# A minibinder against ribosomal protein uS8

The target was small ribosomal subunit protein uS8 from the Patescibacteria group.

Target sequence: MDTLSNMLNGIKNAGLAGKNQVDFPHSKLKIAVLECLKKEGYITSFKIVTPPQSGSKKSFPMILVQVAYVGDRPKVSGLNRVSKPSRRMYSKSKELKPFRNGFGRFILSTPKGIMSEKDARNEQVGGEVLFKIW

Starting binder: SDHERQALEFRLRLLEEDLAEYRAFARKYLRRARRGEDPRKSRSMHQMFLGEIEGLEEEIAQVRAKLAQ

A model of the two together, with the target as the first chain:
Amino acid sequence: MDTLSNMLNGIKNAGLAGKNQVDFPHSKLKIAVLECLKKEGYITSFKIVTPPQSGSKKSFPMILVQVAYVGDRPKVSGLNRVSKPSRRMYSKSKELKPFRNGFGRFILSTPKGIMSEKDARNEQVGGEVLFKIW
Amino acid sequence: SDHERQALEFRLRLLEEDLAEYRAFARKYLRRARRGEDPRKSRSMHQMFLGEIEGLEEEIAQVRAKLAQ
């Protein structure tokens, strides 16, 4: 299972378990995806923490993610990881059809970074769908 | 399209940078475990990075396959 799928499923599962927080090892890809999820409201926040280590040695930084809820229900209700070559590479974000009555989001990899299909439309870029989240 | 290829190339660059950093820290935690420096935590961190590295390698392979098409 790829590293992105591990994080996304970890966030979903933490919400199902009623946890307020979940952590992952830092990566630039994870940070880019989490910025997008925070902007779209699928997580409350995240921060980078470096756990203490004995002596002067440094620990690898971790990302601590604050899970988002609507009342008693987790904000993330589902996700679909696109794990094989996309049947379709999107050159324009307008080609993506809304789902879940417009409440779901496609998260894309674009030349300008990781962003929702809504933001890709505003930036006038296309890209590859990484996953769908709702 | 040119945007789609550029997006794949951008993502591949991020993945390769993360892989390099994870490999470096996997080696550091292995060395710390062998030296007895917080050995339970060091071994746990090493194993975590081995799992993350495997996931990154899978994703890099998928992106490279798409770029070869």
């Amino acid at each position: 299972m790829d590293t992105l799928s591990n994080m996304l499923n970890g966030i979903k599962n933490a919400g199902l378990a009623g946890k307020n927080q979940v952590d992952f090892p830092h990566s630039k890809l994870k940070i880019a995806v989490l910025e997008c999820l925070k902007k779209e409201g699928y997580i409350t926040s995240f921060k980078i923490v470096t756990p203490p280590q004995s002596g002067s040695k440094k620990s690898f930084p971790m990302i601590l993610v604050q899970v988002a809820y609507v009342g008693d229900r987790p904000k993330v209700s589902g996700l679909n990881r696109v794990s094989k070559p996309s049947r379709r590479m999107y050159s324009k974000s307008k080609e993506l059809k809304p789902f879940r009555n417009g409440f779901g989001r496609f998260i894309l990899s674009t030349p300008k970074g990781i962003m929702s299909e809504k933001d890709a439309r505003n930036e006038q870029v296309g890209g590859e769908v990484l996953f769908k989240i709702w | 399209s040119d945007h789609e290829r550029q997006a794949l190339e951008f993502r591949l660059r991020l993945l390769e940078e993360d892989l390099a950093e994870y490999r470096a820290f996997a080696r550091k935690y292995l060395r710390r475990a062998r030296r007895g420096e917080d050995p339970r935590k060091s071994r746990s961190m090493h194993q975590m990075f081995l799992g993350e590295i495997e996931g990154l390698e899978e994703e890099i392979a998928q992106v490279r396959a798409k770029l070869a098409q």

All structures and binding effects here are model predictions, and experiments might show something different.

## The middle and far end of helix 1

The first variant made the edit D18H in binder helix 1. D18 lay against target S27 and hydrogen-bonded to it and to the backbone of K28 and L29. The variant underperformed badly in silico and could not be placed reliably on the target. A compact carboxylate suits backbone NH groups, which a bulkier histidine ring probably could not engage in the same way.

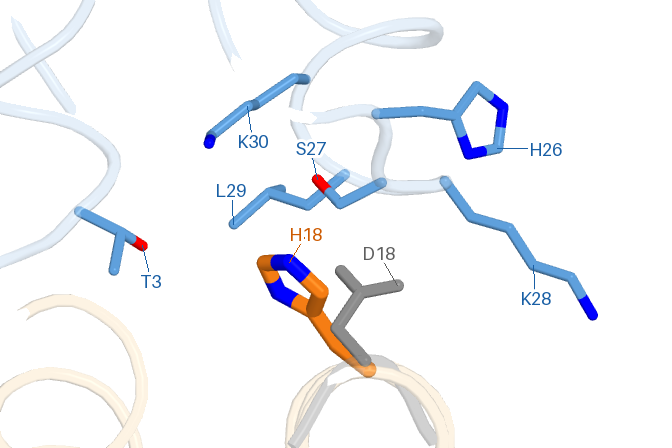
D18H near target S27, K28 and L29, with the old side chain gray, the new one orange and target residues blue. Only one of the repeated predictions is pictured each time, with dashes for its possible hydrogen bonds; only those that persist from model to model count as bonds in the text.

R32I replaced an arginine that rested on target K57 and hydrogen-bonded to the K58 backbone. It came out behind in the prediction, with no dependable binding pose. Isoleucine lacks a side-chain hydrogen-bond donor, a likely reason.

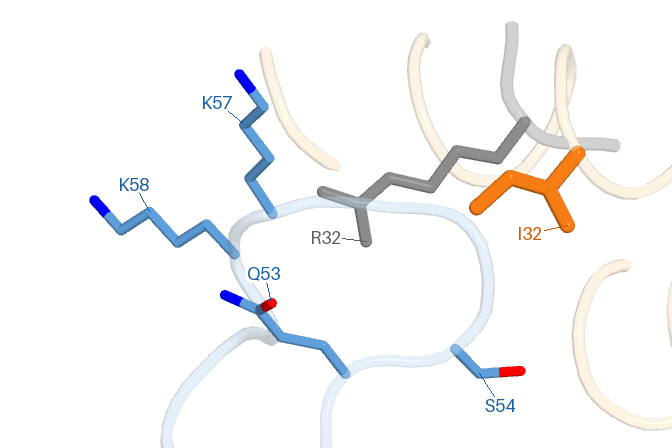
R32I beside target K57 and K58.

## The start of helix 1

The next variant paired E4K with D18V. Binder E4 touched target M89, Y90 and S91, bonding to the backbone of the latter two, while D18 held target S27 to L29. The pair was computed to be unfavorable, and its placement was uncertain. Valine cannot make aspartate's hydrogen bonds, but neither edit was tested alone.

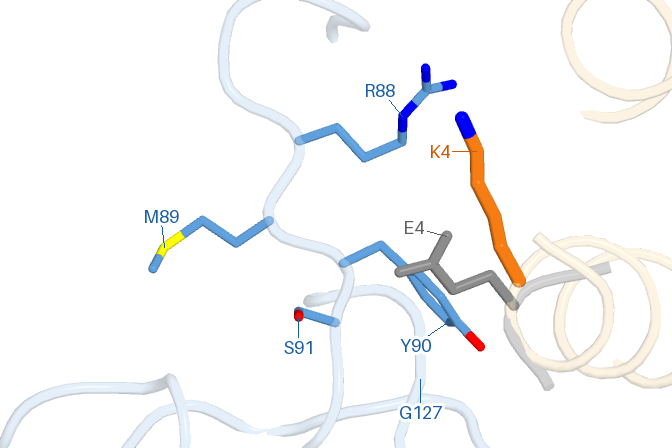
E4K near target M89, Y90 and S91.

E4R changed the same glutamate, with its backbone bonds to target Y90 and S91, on its own. This variant outperformed the start in silico and became the working design. R4 kept only the contact with target M89. Binder H3 gained a hydrogen bond to the target G126 backbone, while binder K41 lost one to P52. These contacts did not clearly explain the gain.

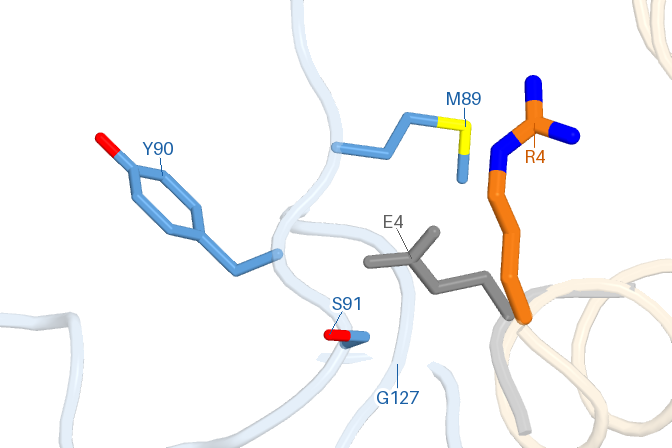
E4R alongside target M89, Y90 and S91.

R11V removed an arginine that formed a salt bridge with target E128 and touched L130, but also sat near the positive R81. The edit was computed to be favorable and was carried forward. V11 only grazed target S109 and L130, but binder R4 took over the E128 salt bridge and binder A7 settled against S109 and G127. The smaller, neutral residue probably relieved repulsion and let the helix seat better.

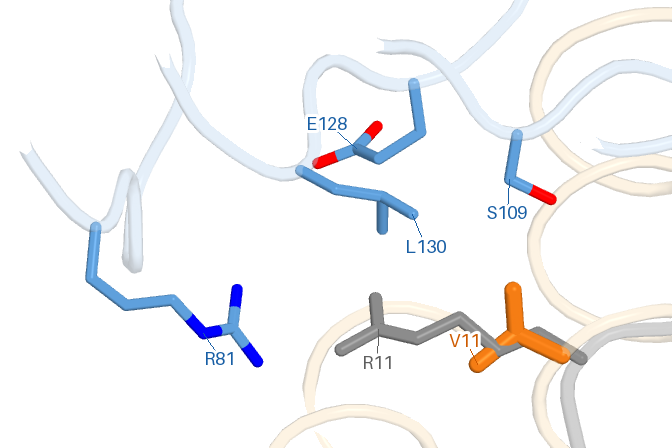
R11V among target R81, S109, E128 and L130.

## The loop between the helices

E37D shortened a binder loop residue that formed a salt bridge with target K57. The prediction was essentially unchanged, and the working design kept E37. D37 hardly reached K57, suggesting that this peripheral bridge contributed little.

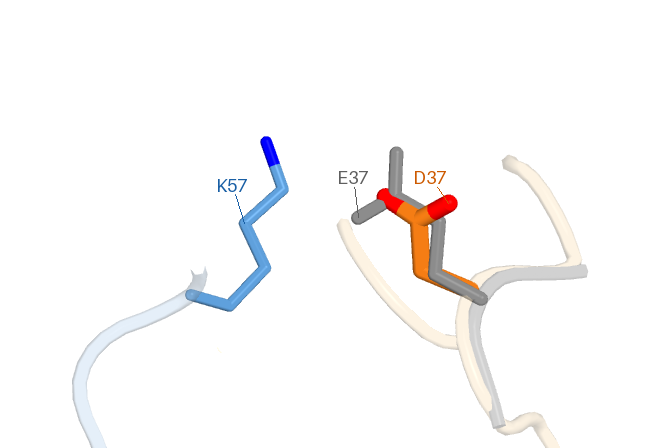
E37D next to target K57.

## Around target E128

R4E restored the original glutamate in place of the arginine now paired with target E128. The reversal underperformed in silico. E4 put a negative charge near E128, so attraction had likely become repulsion.

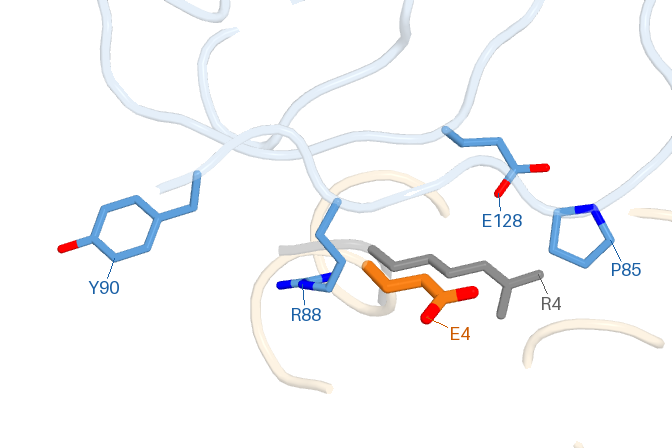
R4E near target Y90 and E128.

V11D put an acid where valine lightly touched target S109 and L130. It came out far behind in the prediction, without a reliable pose. A carboxylate near target L130 and E128 would plausibly pay for both lost water and like charge. Of the residues tried here, only valine was uncharged.

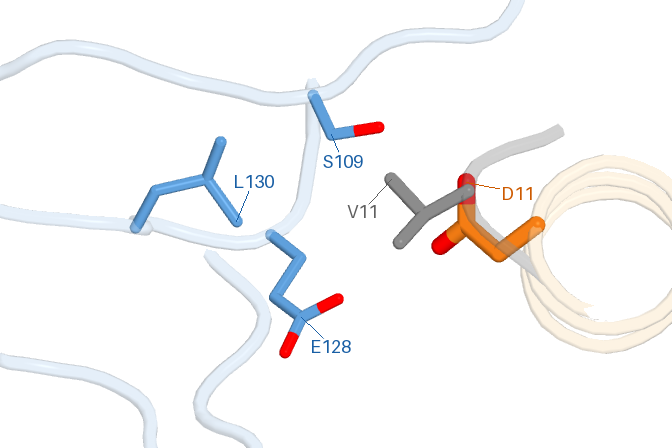
V11D among target S109, E128 and L130.

## The target's N-terminus and lysine-rich loop

R4E returned together with G55M in binder helix 2. R4 had bridged to target E128, and G55 had just brushed M1, D2 and T3. The combination was computed to be strongly unfavorable. E4 lay on target Y90 without the bridge, M55 covered M1 to T3 and N6, and binder H3 lost its hold on G126. Since R4E alone cost less, methionine may have added to the penalty despite its new contacts.

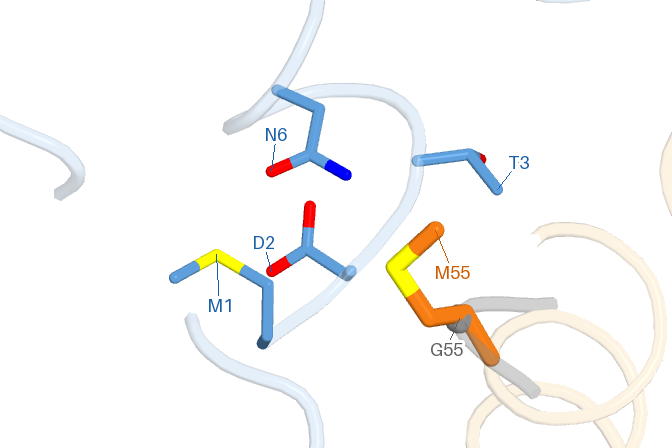
G55M beside target M1, D2, T3 and N6.

R32K kept the positive charge of the arginine lying on target K57 and bonded to the K58 backbone. The variant underperformed in silico. K32 made no lasting contact with the target. Together with R32I, this suggested that the site needed arginine's reach and guanidinium group.

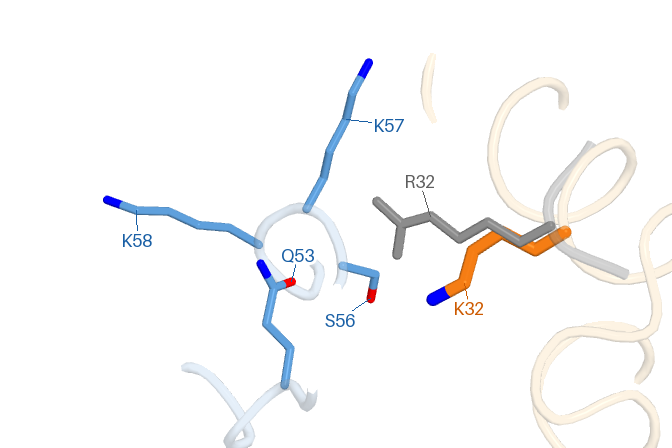
R32K near target K57 and K58.

Another variant combined F25L with G55M. Binder F25 rested on target F60, and G55 skimmed the target's N-terminus. It came out behind in the prediction. L25 still touched F60, M55 met D2 and T3, and binder H3 again lost G126. Methionine may have shifted the binder, or leucine may have replaced the aromatic ring poorly; the effects could not be separated.

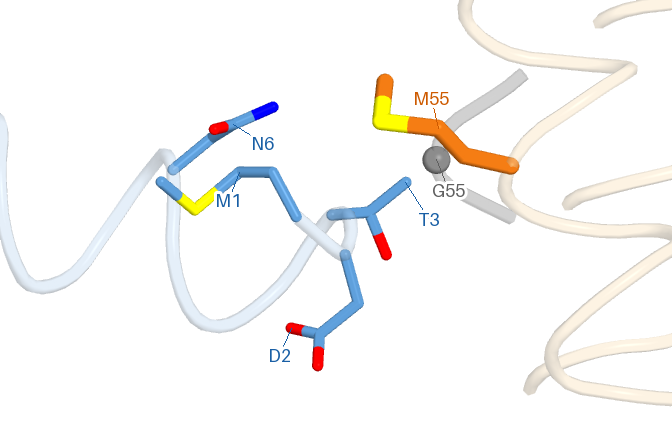
G55M by target D2 and T3.

## Target S109 to G113 and G126

A7M and E21L were introduced together. Binder A7 nestled against target S109, T110 and G127, with its backbone bonded to S109, while E21 touched F60. The variant underperformed severely in silico and yielded no trustworthy pose. Methionine may have been too large for so close an approach, though E21L could also have been responsible.

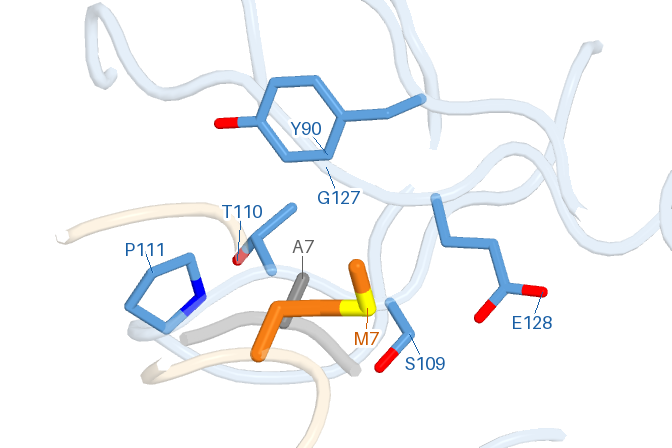
A7M near target S109, T110 and G127.

H3D was then paired with A7G. Binder H3 touched target P111, V125 and G126 and bonded to the G126 backbone, while A7 lay against S109, T110 and G127. This variant came out ahead in the prediction, and both edits entered the working design. D3 retained P111 and the G126 bond, and G7 made only light contact with S109 to P111. In helix 2, binder E58 and E59 gained bonds to the backbone of target M1 and L4, respectively. Smaller side chains may have let the whole binder settle better, but neither edit could be credited alone.

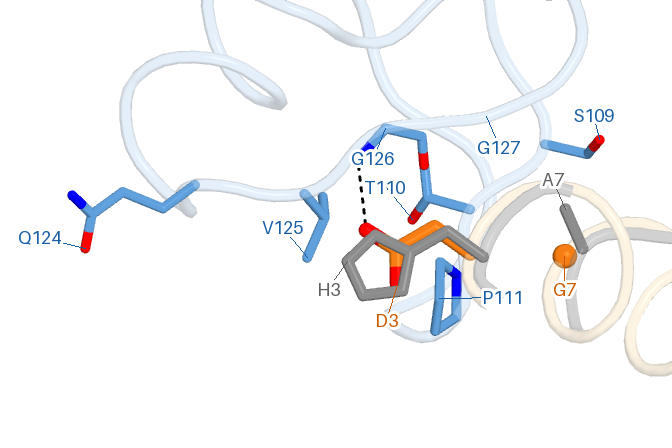
H3D and A7G near target S109, T110, P111 and G126.

D3T and G7S revisited those positions, where aspartate bonded to target G126 and glycine skirted S109 to P111. The pair was computed to be highly unfavorable. Binder T3 touched target Y90, P111 and G126 but lacked the G126 bond. S7 bonded to target S109, yet the E58 and E59 bonds to M1 and L4 disappeared. Local gains apparently did not repay these losses.

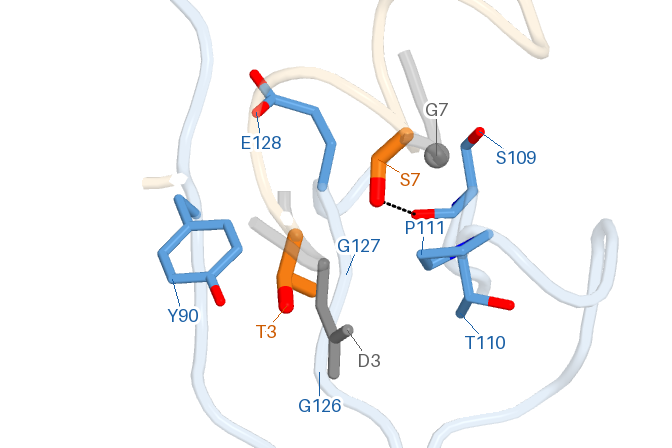
D3T and G7S near target Y90, S109, P111 and G126.

F10R replaced a binder ring lying on target G113. It underperformed in silico. R10 still touched G113 and added bonds to the T110 and P111 backbone, but the bonds from helix 2 to target M1 and L4 were again lost. A flat ring probably suited the exposed glycine surface better than a flexible, charged chain.

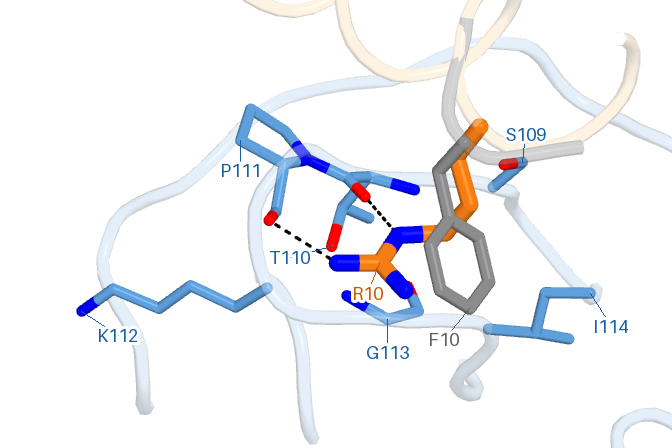
F10R beside target T110, P111 and G113.

## Helix 2 at target T3

G55I replaced a glycine whose backbone now hydrogen-bonded to that of target T3. The variant came out about level in the prediction, so G55 stayed. I55 touched target D2 and binder E59 gained a bond to T3, while binder Y22 lost its bonds to P25 and K30. Gains and losses may have cancelled, showing that bulk here was not necessarily costly.

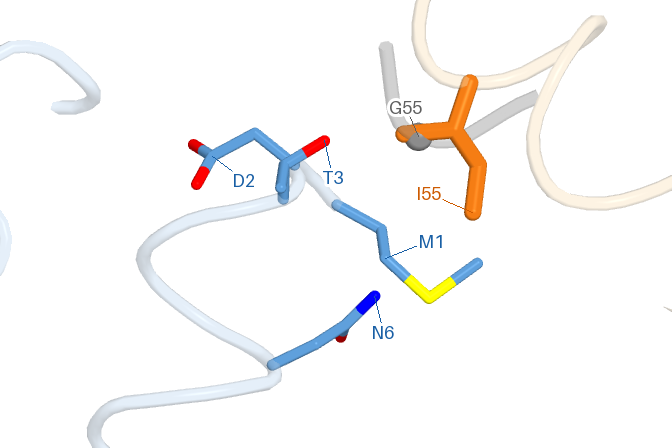
G55I near target D2 and T3.

## What this target wants

The best design carried H3D, E4R, A7G and R11V. It far outperformed the start in silico, with a confidently predicted interface.

Final binder: SDDRRQGLEFVLRLLEEDLAEYRAFARKYLRRARRGEDPRKSRSMHQMFLGEIEGLEEEIAQVRAKLAQ

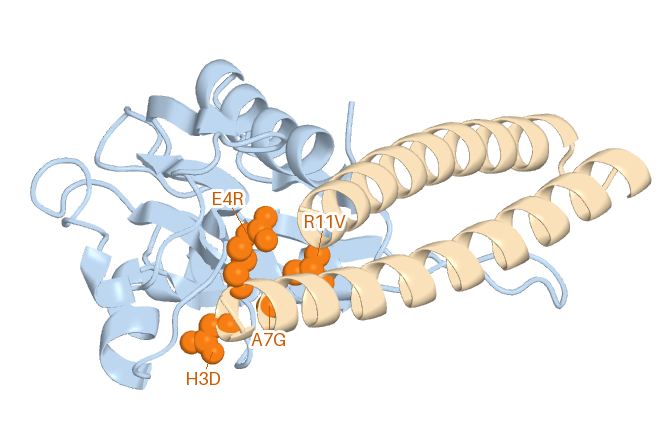
The final complex, with the target pale blue, the binder pale orange and side chains that differ from the start as orange spheres.

The predictions favor keeping binder D18 against target S27 to L29, R32 reaching the K58 backbone, and F10 over G113. Near target E128, they favor arginine at binder position 4 and a small nonpolar residue at 11, where valine finally rested on I114. Aspartate at 3 and glycine at 7 were favored as a pair.

The modelled interface also included binder Y22, F25 and F49 around target F60, and E58 and E59 along the target's N-terminus, though none was tested alone. Binder positions 37 and 55 tolerated aspartate and isoleucine, respectively, without benefit.

The predictions argue against acids at binder positions 4 and 11, replacing D18 or R32, and, less certainly, bulk at 7 or methionine at 55. They favor preserving contacts across both helices over adding a local hydrogen bond at their expense.